# Nanobody design against a Faecalicoccus pleomorphus helix-turn-helix domain

The target is a helix-turn-helix domain from Faecalicoccus pleomorphus. The site centres on a short loop between helices, where exposed backbone lies among charged side chains.

Target sequence: MLLNIDKKETGKQIRRIMDEKGYTCKDIQNYLSLSCVQTVYRWLDGTNLPTLDNLYALSKLMGKPLDAFVVGVYAPDYPSIHIKEKQIQFYYA

Starting nanobody (VHH): QVQLQESGGGLVQAGGSLRLSCAASAAISSFYRMGWYRQAPGKERAAAAAASRFGSGGAADSVKGRFTISRDNAKNTVYLQMNSLKPEDTAVYYCAADLDPYGDTYYWGQGTQVTVSS

Modelled complex:
């Protein structure tokens, strides 16, 4: 099972938070000192993901935790009962 | 073309208040963000307060708690309420509008002088 970041949904989430906070793409370019604004466009359209450093900076600029921007592609979980010999000891309720 | 017209500037004593107005020639409900910037003598123009069309607004740290931005979509007007004014607030205040979320289309007003005497 691989956990992946959904680039399209992550881009939409970044756009959503930018709209909530009122930041234009050029504001982001200027804040991160990016050489071209198309770098931001490619995050928003899902072509690329921001680097971890860029996500950290977005988190500080927009006042949101890092994982608020990221949307995962997540396979249905496998219930922990299928791992019987390694059950967590504090399951007592 | 969108025209922005500021008014309400003037001379005020320290500790006083002023309310600036910015009337737009187009419906401001469609603008992505409107804001106020200021430029003191010998300084670069800097943000003072802004509000997006989604209702989130804020003020720069140097004026937070003293300046409040508001808008009246029916009058196509944005206001900056400035309280507890200090001499360092002396500047030309500019209304600005960003029409799109990319930052490609924007307009500035002519500016209005605010002078705070000690």
């Amino acid at each position: 099972m691989l956990l992946n970041i959904d680039k399209k949904e992550t881009g939409k989430q970044i756009r959503r938070i930018m709209d909530e906070k009122g930041y234009t793409c050029k504001d982001i370019q200027n804040y991160l000192s990016l050489s071209c604004v198309q770098t931001v466009y490619r995050w928003l359209d899902g072509t690329n993901l921001p680097t971890l450093d860029n996500l950290y900076a977005l988190s500080k600029l927009m006042g949101k935790p890092l994982d608020a921007f990221v949307v995962g592609v997540y396979a249905p979980d496998y219930p922990s009962i299928h791992i019987k010999e390694k059950q967590i000891q504090f399951y007592y309720a | 073309q969108v025209q922005l017209q500021e008014s309400g500037g003037g001379l005020v004593q320290a500790g006083g208040s002023l309310r600036l107005s910015c009337a737009a020639s187009a419906a401001i409900s469609s603008f992505y963000r409107m804001g106020w910037y200021r430029q003191a003598p010998g300084k670069e123009r800097a943000a003072a307060a802004a509000a997006s069309r989604f209702g989130s607004g804020g003020a720069a740290d140097s004026v937070k708690g003293r300046f409040t931005i508001s808008r009246d979509n029916a009058k196509n007007t944005v206001y900056l309420q400035m309280n507890s004014l200090k001499p360092e607030d002396t500047a030309v205040y500019y209304c600005a509008a960003d029409l799109d979320p990319y930052g490609d289309t924007y307009y500035w007003g002519q500016g209005t002088q605010v002078t705070v005497s000690s």

All structures and binding effects here are computed, and none is measured. Numbering runs sequentially along each chain, without an antibody scheme.

At the outset, the binder's Tyr32 and Arg33 in CDR1 engage the target between Met18 and Asp27. CDR2 meets target Asp19 and Glu20, while CDR3 pairs its backbone with that of target Cys25 and Lys26. Each design modifies the best one so far, called the parent sequence.

1. The Y32F, F54W, D104A variant is predicted to bind far less tightly than the starting sequence, which remains the parent. Binder Tyr32 normally hydrogen-bonds to target Asp19 and the backbone of Met18 and Tyr23. Binder Phe54 rests on that aspartate, and Asp104 forms a salt bridge with target Lys26. Losing the hydroxyl and the charge could both hurt, but the variant cannot be placed reliably.

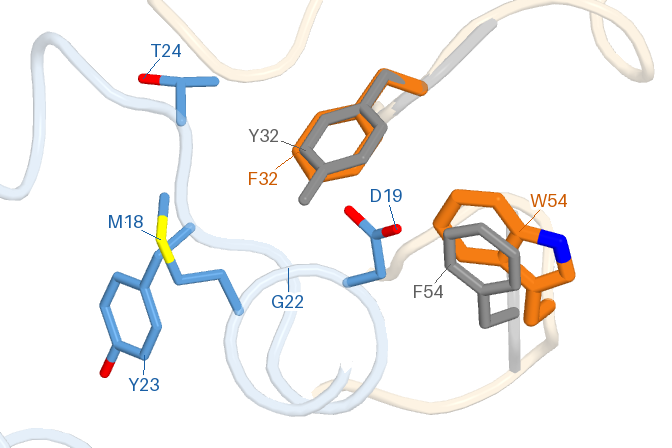
Y32F and F54W on the parent's pose near target Met18, Asp19 and Tyr23, with old side chains gray, new ones orange and target residues blue. Here and below, any dashes link polar atoms that lie close in one sampled model; some don't hold up in repeat predictions, and the text doesn't count them.

2. Against the parent sequence, D98N, P101Y and Y102T together give better computed binding. In CDR3, Asn98 lies against target Thr24, where aspartate made no lasting contact. Tyr101 keeps the backbone bond to target Cys25 and adds packing against Arg15, Cys25 and Leu44. Binder Thr102 preserves the contacts with target Lys26 and Tyr41. Elsewhere, binder Tyr32 gains a bond to the backbone of target Asp19, and Ser56 loses its bond to target Glu20. The new ring plausibly helps by covering more surface, though its effect is not isolated. All three changes carry forward.

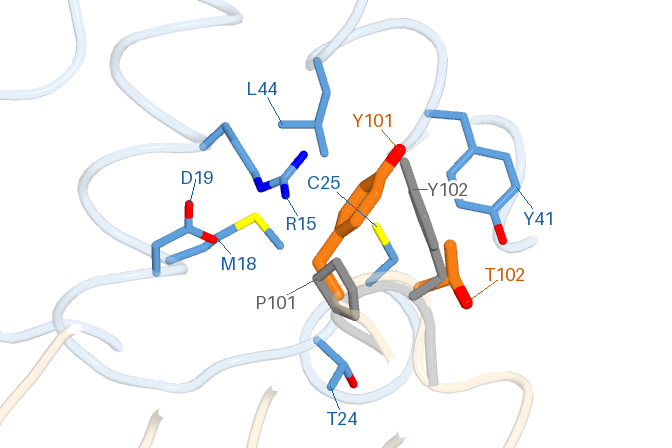
P101Y and Y102T with target Arg15, Cys25, Tyr41 and Leu44.

3. S52T with Y106K improves predicted affinity. Binder position 52 trades a hydrogen bond to the backbone of target Asp19 for packing against Gly22. Binder Lys106 bonds to the backbone of the target's last residue, Ala93, where tyrosine had no stable partner. The binder's Arg33, Tyr37 and Ala47 also pick up target Tyr92, Ala93 and Phe90, respectively. This wider hold on the C-terminal tail may explain the gain, and both changes stay.

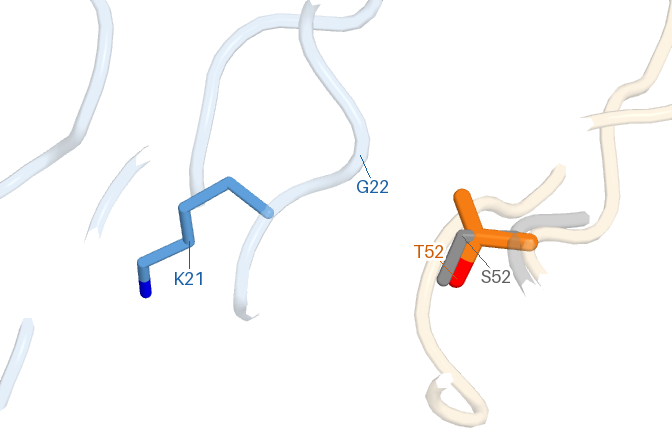
S52T beside target Lys21 and Gly22, with the old binder laid onto the new pose.

4. The D104E variant is expected to bind more strongly than the parent sequence. Glutamate keeps the hydrogen bond to target Tyr41 but gives up the salt bridge to Lys26, so the contacts do not explain the improvement. Perhaps the longer side chain reaches the tyrosine with less strain. This design becomes the parent.

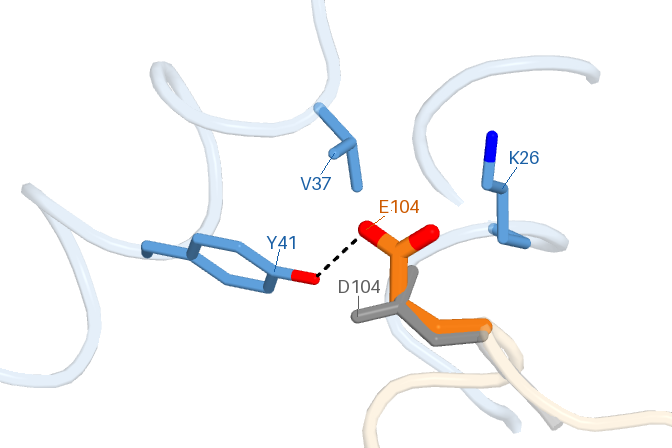
D104E with target Lys26, Val37 and Tyr41.

5. With G103S, modelled binding is far worse. Binder Gly103 only grazes target Thr24 and Lys26, yet serine leaves no dependable pose. Glycine may provide close clearance or a backbone conformation that the neighbouring CDR3 contacts need, and it is retained.

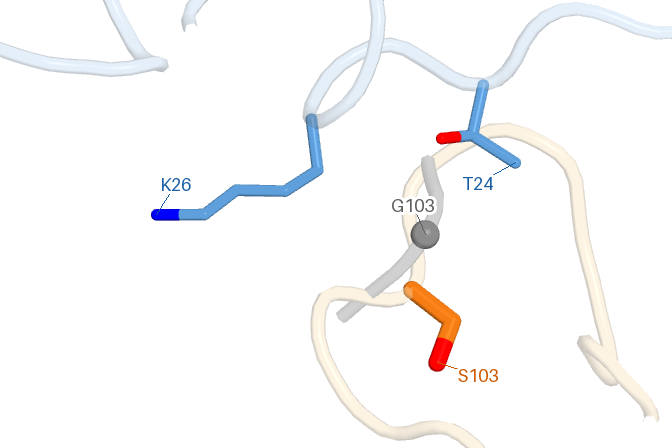
G103S beside target Thr24 and Lys26.

6. The G103L variant is predicted to bind much less tightly than the parent sequence and is dropped. Leucine offers hydrophobic surface near target Thr24 and Lys26, but no convincing complex forms in the model. As with serine, the trouble may be having a side chain here at all.

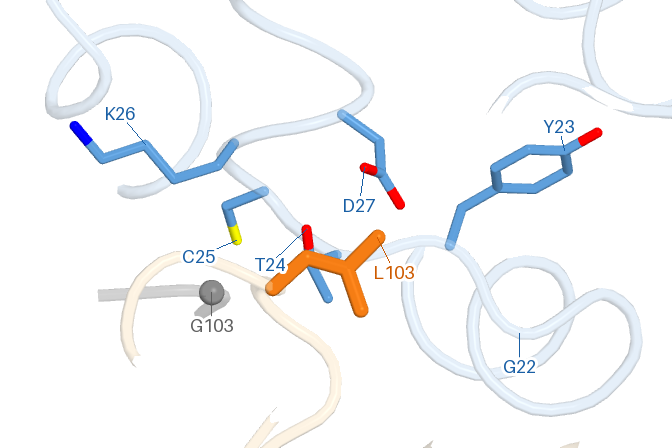
G103L on the parent's pose, with target Gly22 through Asp27.

7. Compared with the parent sequence, G103R comes out far worse in the calculation. Arginine could in principle pair with target Asp27, but the binder's placement is again uncertain. Small polar, hydrophobic and charged replacements all fare badly, suggesting a geometric need for glycine, which stays.

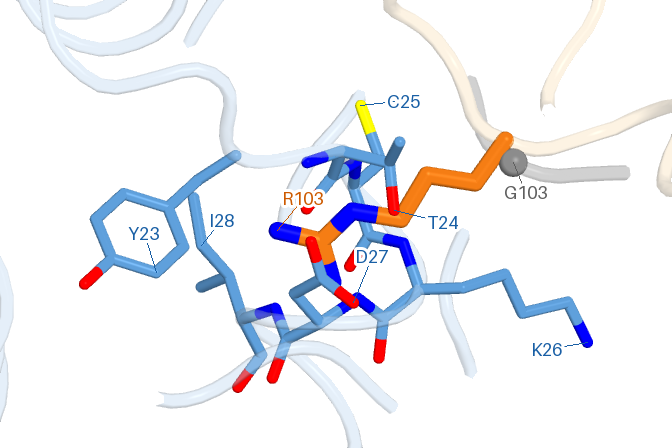
G103R on the parent's pose, with target Tyr23 through Ile28.

8. R33T with A59L sharply weakens predicted affinity, and neither is kept. Binder Arg33 bonds to the backbone of target Gly22, pairs with Asp27 and lies against Tyr92, whereas binder Ala59 merely brushes target Phe90. Threonine lacks arginine's reach and charge, making it the likelier culprit, but paired changes and an unresolved pose leave that open.

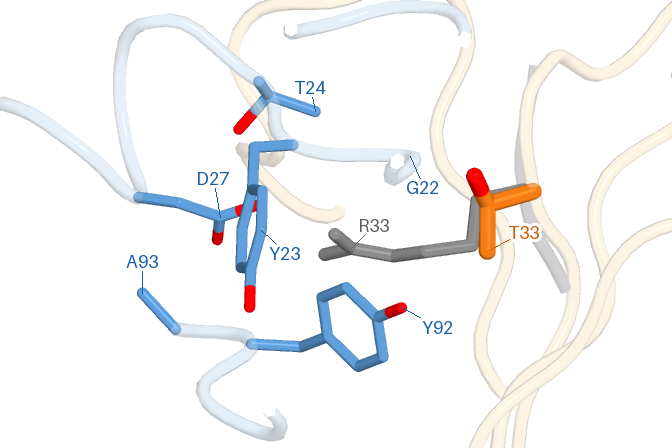
R33T on the parent's pose near target Gly22, Asp27 and Tyr92.

9. The R33M, K106L variant is expected to bind far less strongly than the parent sequence. The binder sits differently, with Met33 against target Phe90 and Tyr91 in place of arginine's partners. Binder Leu106 loses the bond to target Ala93 and only skims Ile88 and Gln89. The polar contacts probably help set the orientation in a way these hydrophobic side chains cannot. The parent stands.

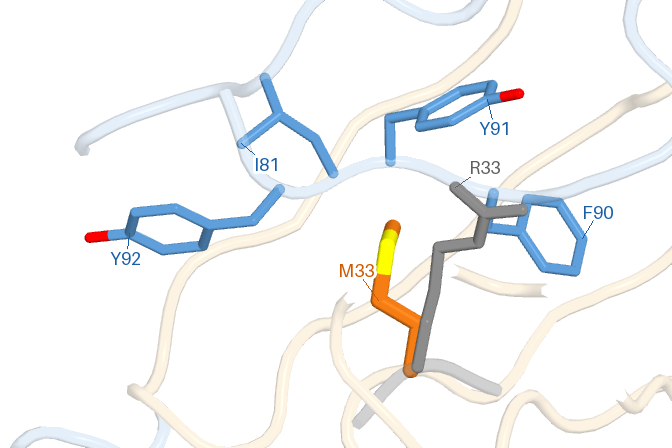
R33M near target Phe90, Tyr91 and Tyr92, with the old binder laid onto the new pose.

10. With I28L, F54D and T102Y, computed binding is far worse, with no trustworthy pose, and the changes are discarded. Binder Ile28 has no persistent target contact, and tyrosine at 102 was accommodated in the starting design. Suspicion therefore falls on F54D, which replaces a ring resting on target Asp19 with a like charge, though this design cannot separate the effects.

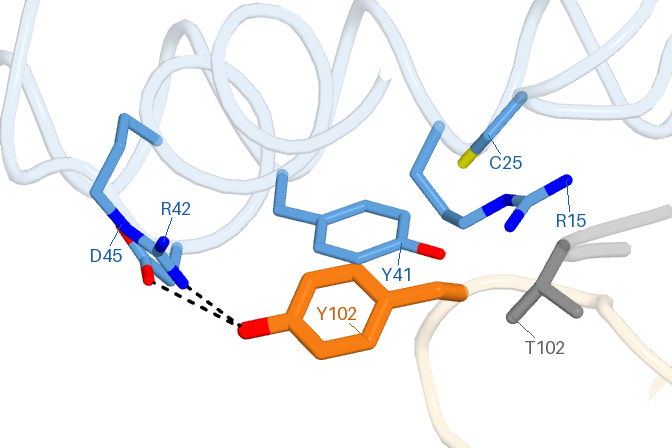
T102Y with target Cys25, Tyr41 and Arg42.

11. The S56D variant is predicted to bind far less tightly than the parent sequence. In this parent, binder Ser56 again hydrogen-bonds to the backbone of target Glu20. Aspartate cannot donate such a bond and brings negative charge toward target Asp19 and Glu20. Either could explain why the model finds no settled pose. Serine stays.

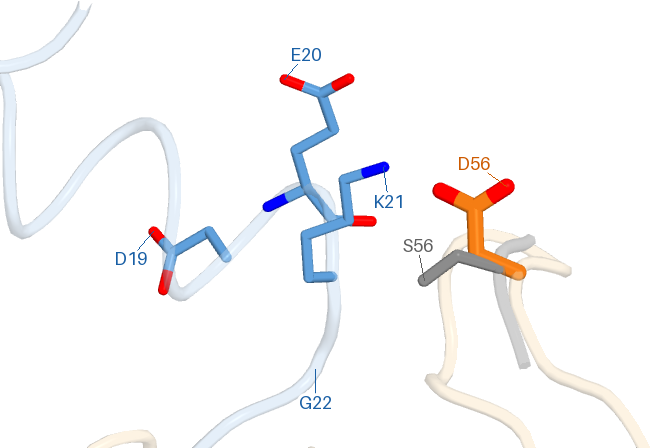
S56D on the parent's pose, with target Asp19 through Gly22.

12. Relative to the parent sequence, S56P, E104D and K106D give far worse modelled binding. Binder Pro56 loses the bond to target Glu20, and Asp106 loses hold of target Ala93. The pose shifts, and binder Tyr32 sheds contacts with target Met18, Gly22 and Tyr23. Binder Asp104 regains the salt bridge to target Lys26 and Thr52 picks up target Asp19, but these apparently do not compensate. Nothing carries forward.

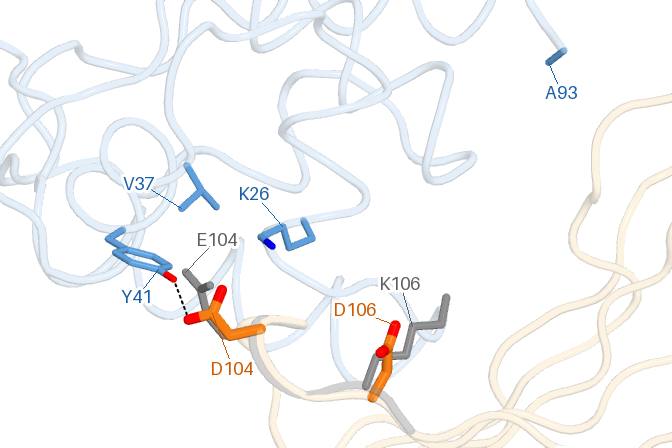
E104D and K106D with target Lys26, Tyr41 and Ala93.

13. Combining R33H, T102Y and G103H greatly weakens predicted affinity and leaves the pose undefined, so the parent is retained. Histidine at binder position 33 is shorter than arginine and mostly neutral, a poor partner for target Asp27. At 103 it replaces the glycine that was sensitive to single changes. Either might suffice, so little can be said about T102Y.

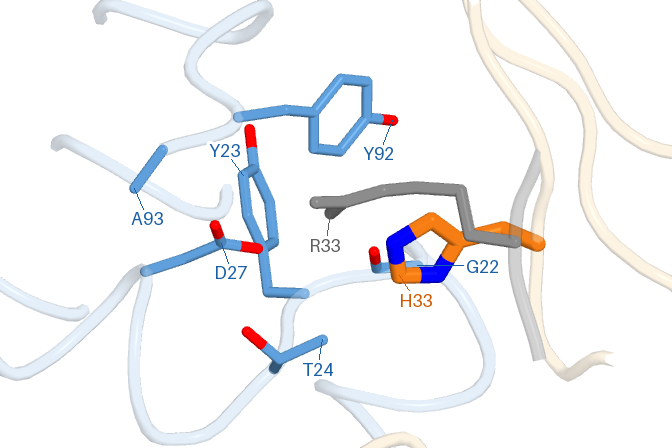
R33H on the parent's pose near target Gly22, Asp27 and Tyr92.

14. The Y32N, N98S variant is expected to bind much less strongly than the parent sequence and is set aside. Binder Tyr32 combines hydrogen bonds with packing across target Asp19, Gly22, Tyr23 and Thr24, a span asparagine is unlikely to cover. Binder Ser98 may also fall short of target Thr24. Without a reliable pose, both explanations are tentative.

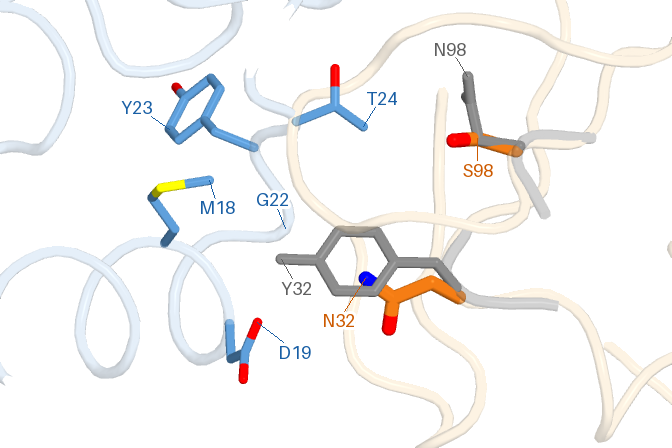
Y32N and N98S on the parent's pose near target Asp19, Gly22, Tyr23 and Thr24.

15. With T102I, predicted binding is worse. Isoleucine retains the backbone bonds to target Cys25 and Lys26 and the packing against Tyr41, and binder Glu104 even gains contact with target Lys26. The contacts offer no clear reason for the decline. Threonine is kept.

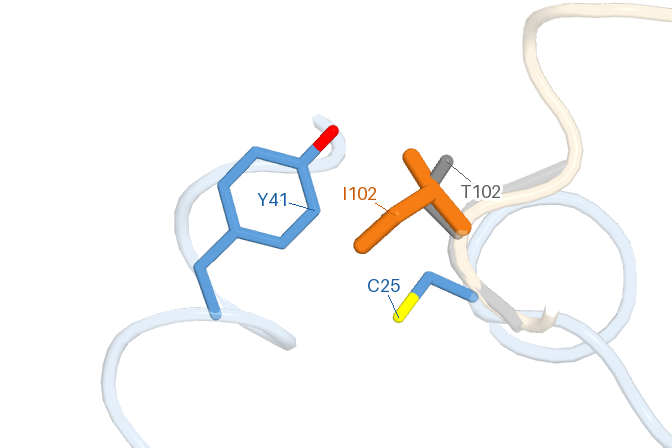
T102I beside target Cys25 and Tyr41.

16. The G58A, Y101D variant is computed to bind far less tightly than the parent sequence. Binder Asp101 keeps the backbone bond to target Cys25, forms a salt bridge with Arg15 and touches Met18 and Asp19. However, it loses the packing against target Cys25 and Leu44 and sits close to the like charge of Asp19, costs that may outweigh the new ion pair. Binder Ala58 loses a glancing contact with target Phe90 and may share the blame, while Ser56 loses its bond to target Glu20. Both changes are dropped.

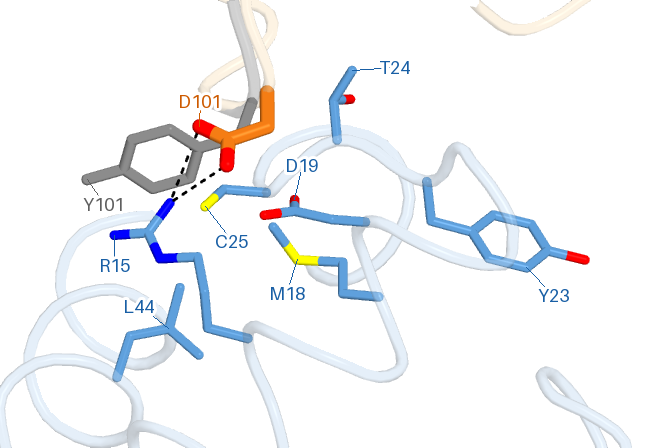
Y101D with target Arg15, Asp19, Cys25 and Leu44.

17. Against the parent sequence, A59R gives worse predicted binding and is not adopted. Alanine lightly touches target Phe90, while arginine finds no consistent partner. So small a lost contact explains little, though a long, charged side chain may be ill suited beside this ring.

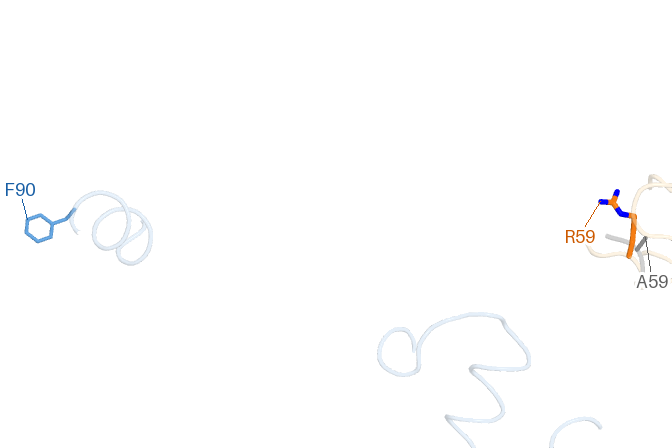
A59R with target Phe90.

18. R33E, G58L and K106S together severely weaken computed affinity, and the parent remains. Binder Glu33 would face target Asp27 with a like charge, Leu58 might crowd target Phe90, and Ser106 is probably too short to reach target Ala93. No credible pose emerges to distinguish these possibilities.

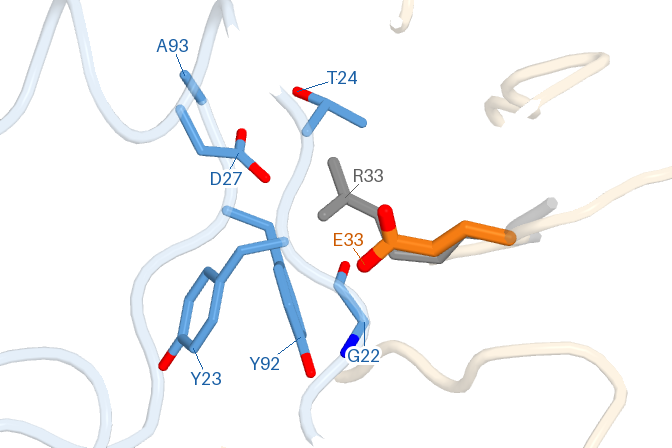
R33E on the parent's pose near target Gly22, Asp27 and Tyr92.

The best overall is design 4, carrying S52T, D98N, P101Y, Y102T, D104E and Y106K. It is predicted to bind far better than the start, and its interface is modelled with confidence.

Final sequence: QVQLQESGGGLVQAGGSLRLSCAASAAISSFYRMGWYRQAPGKERAAAAAATRFGSGGAADSVKGRFTISRDNAKNTVYLQMNSLKPEDTAVYYCAANLDYTGETKYWGQGTQVTVSS

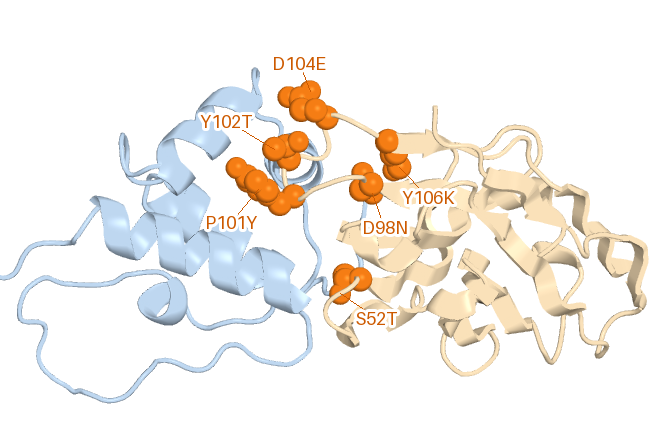
The final complex, with the target pale blue, the binder pale orange and side chains that differ from the start as orange spheres.

For this target, the predictions favor a binder that hydrogen-bonds to the exposed backbone from Met18 to Lys26 and packs around it. In CDR1, that means tyrosine at 32, offering both ring and hydroxyl, and arginine at 33 to reach target Asp27. In CDR3, they favor Asn98, an aromatic ring at 101, threonine over isoleucine at 102, glycine at 103 and glutamate over aspartate at 104. Thr52, Phe54 and Ser56 supply neutral CDR2 contacts, while Lys106, the framework and a small residue at 59 accommodate the target's tail. Only the preferences at 56, 59, 102, 103 and 104 rest on single changes, and the others are inferred from combinations. The predictions argue against acidic side chains near target Asp19 and Glu20, replacing binder Gly103, and stripping the polar groups from binder Tyr32 or Arg33.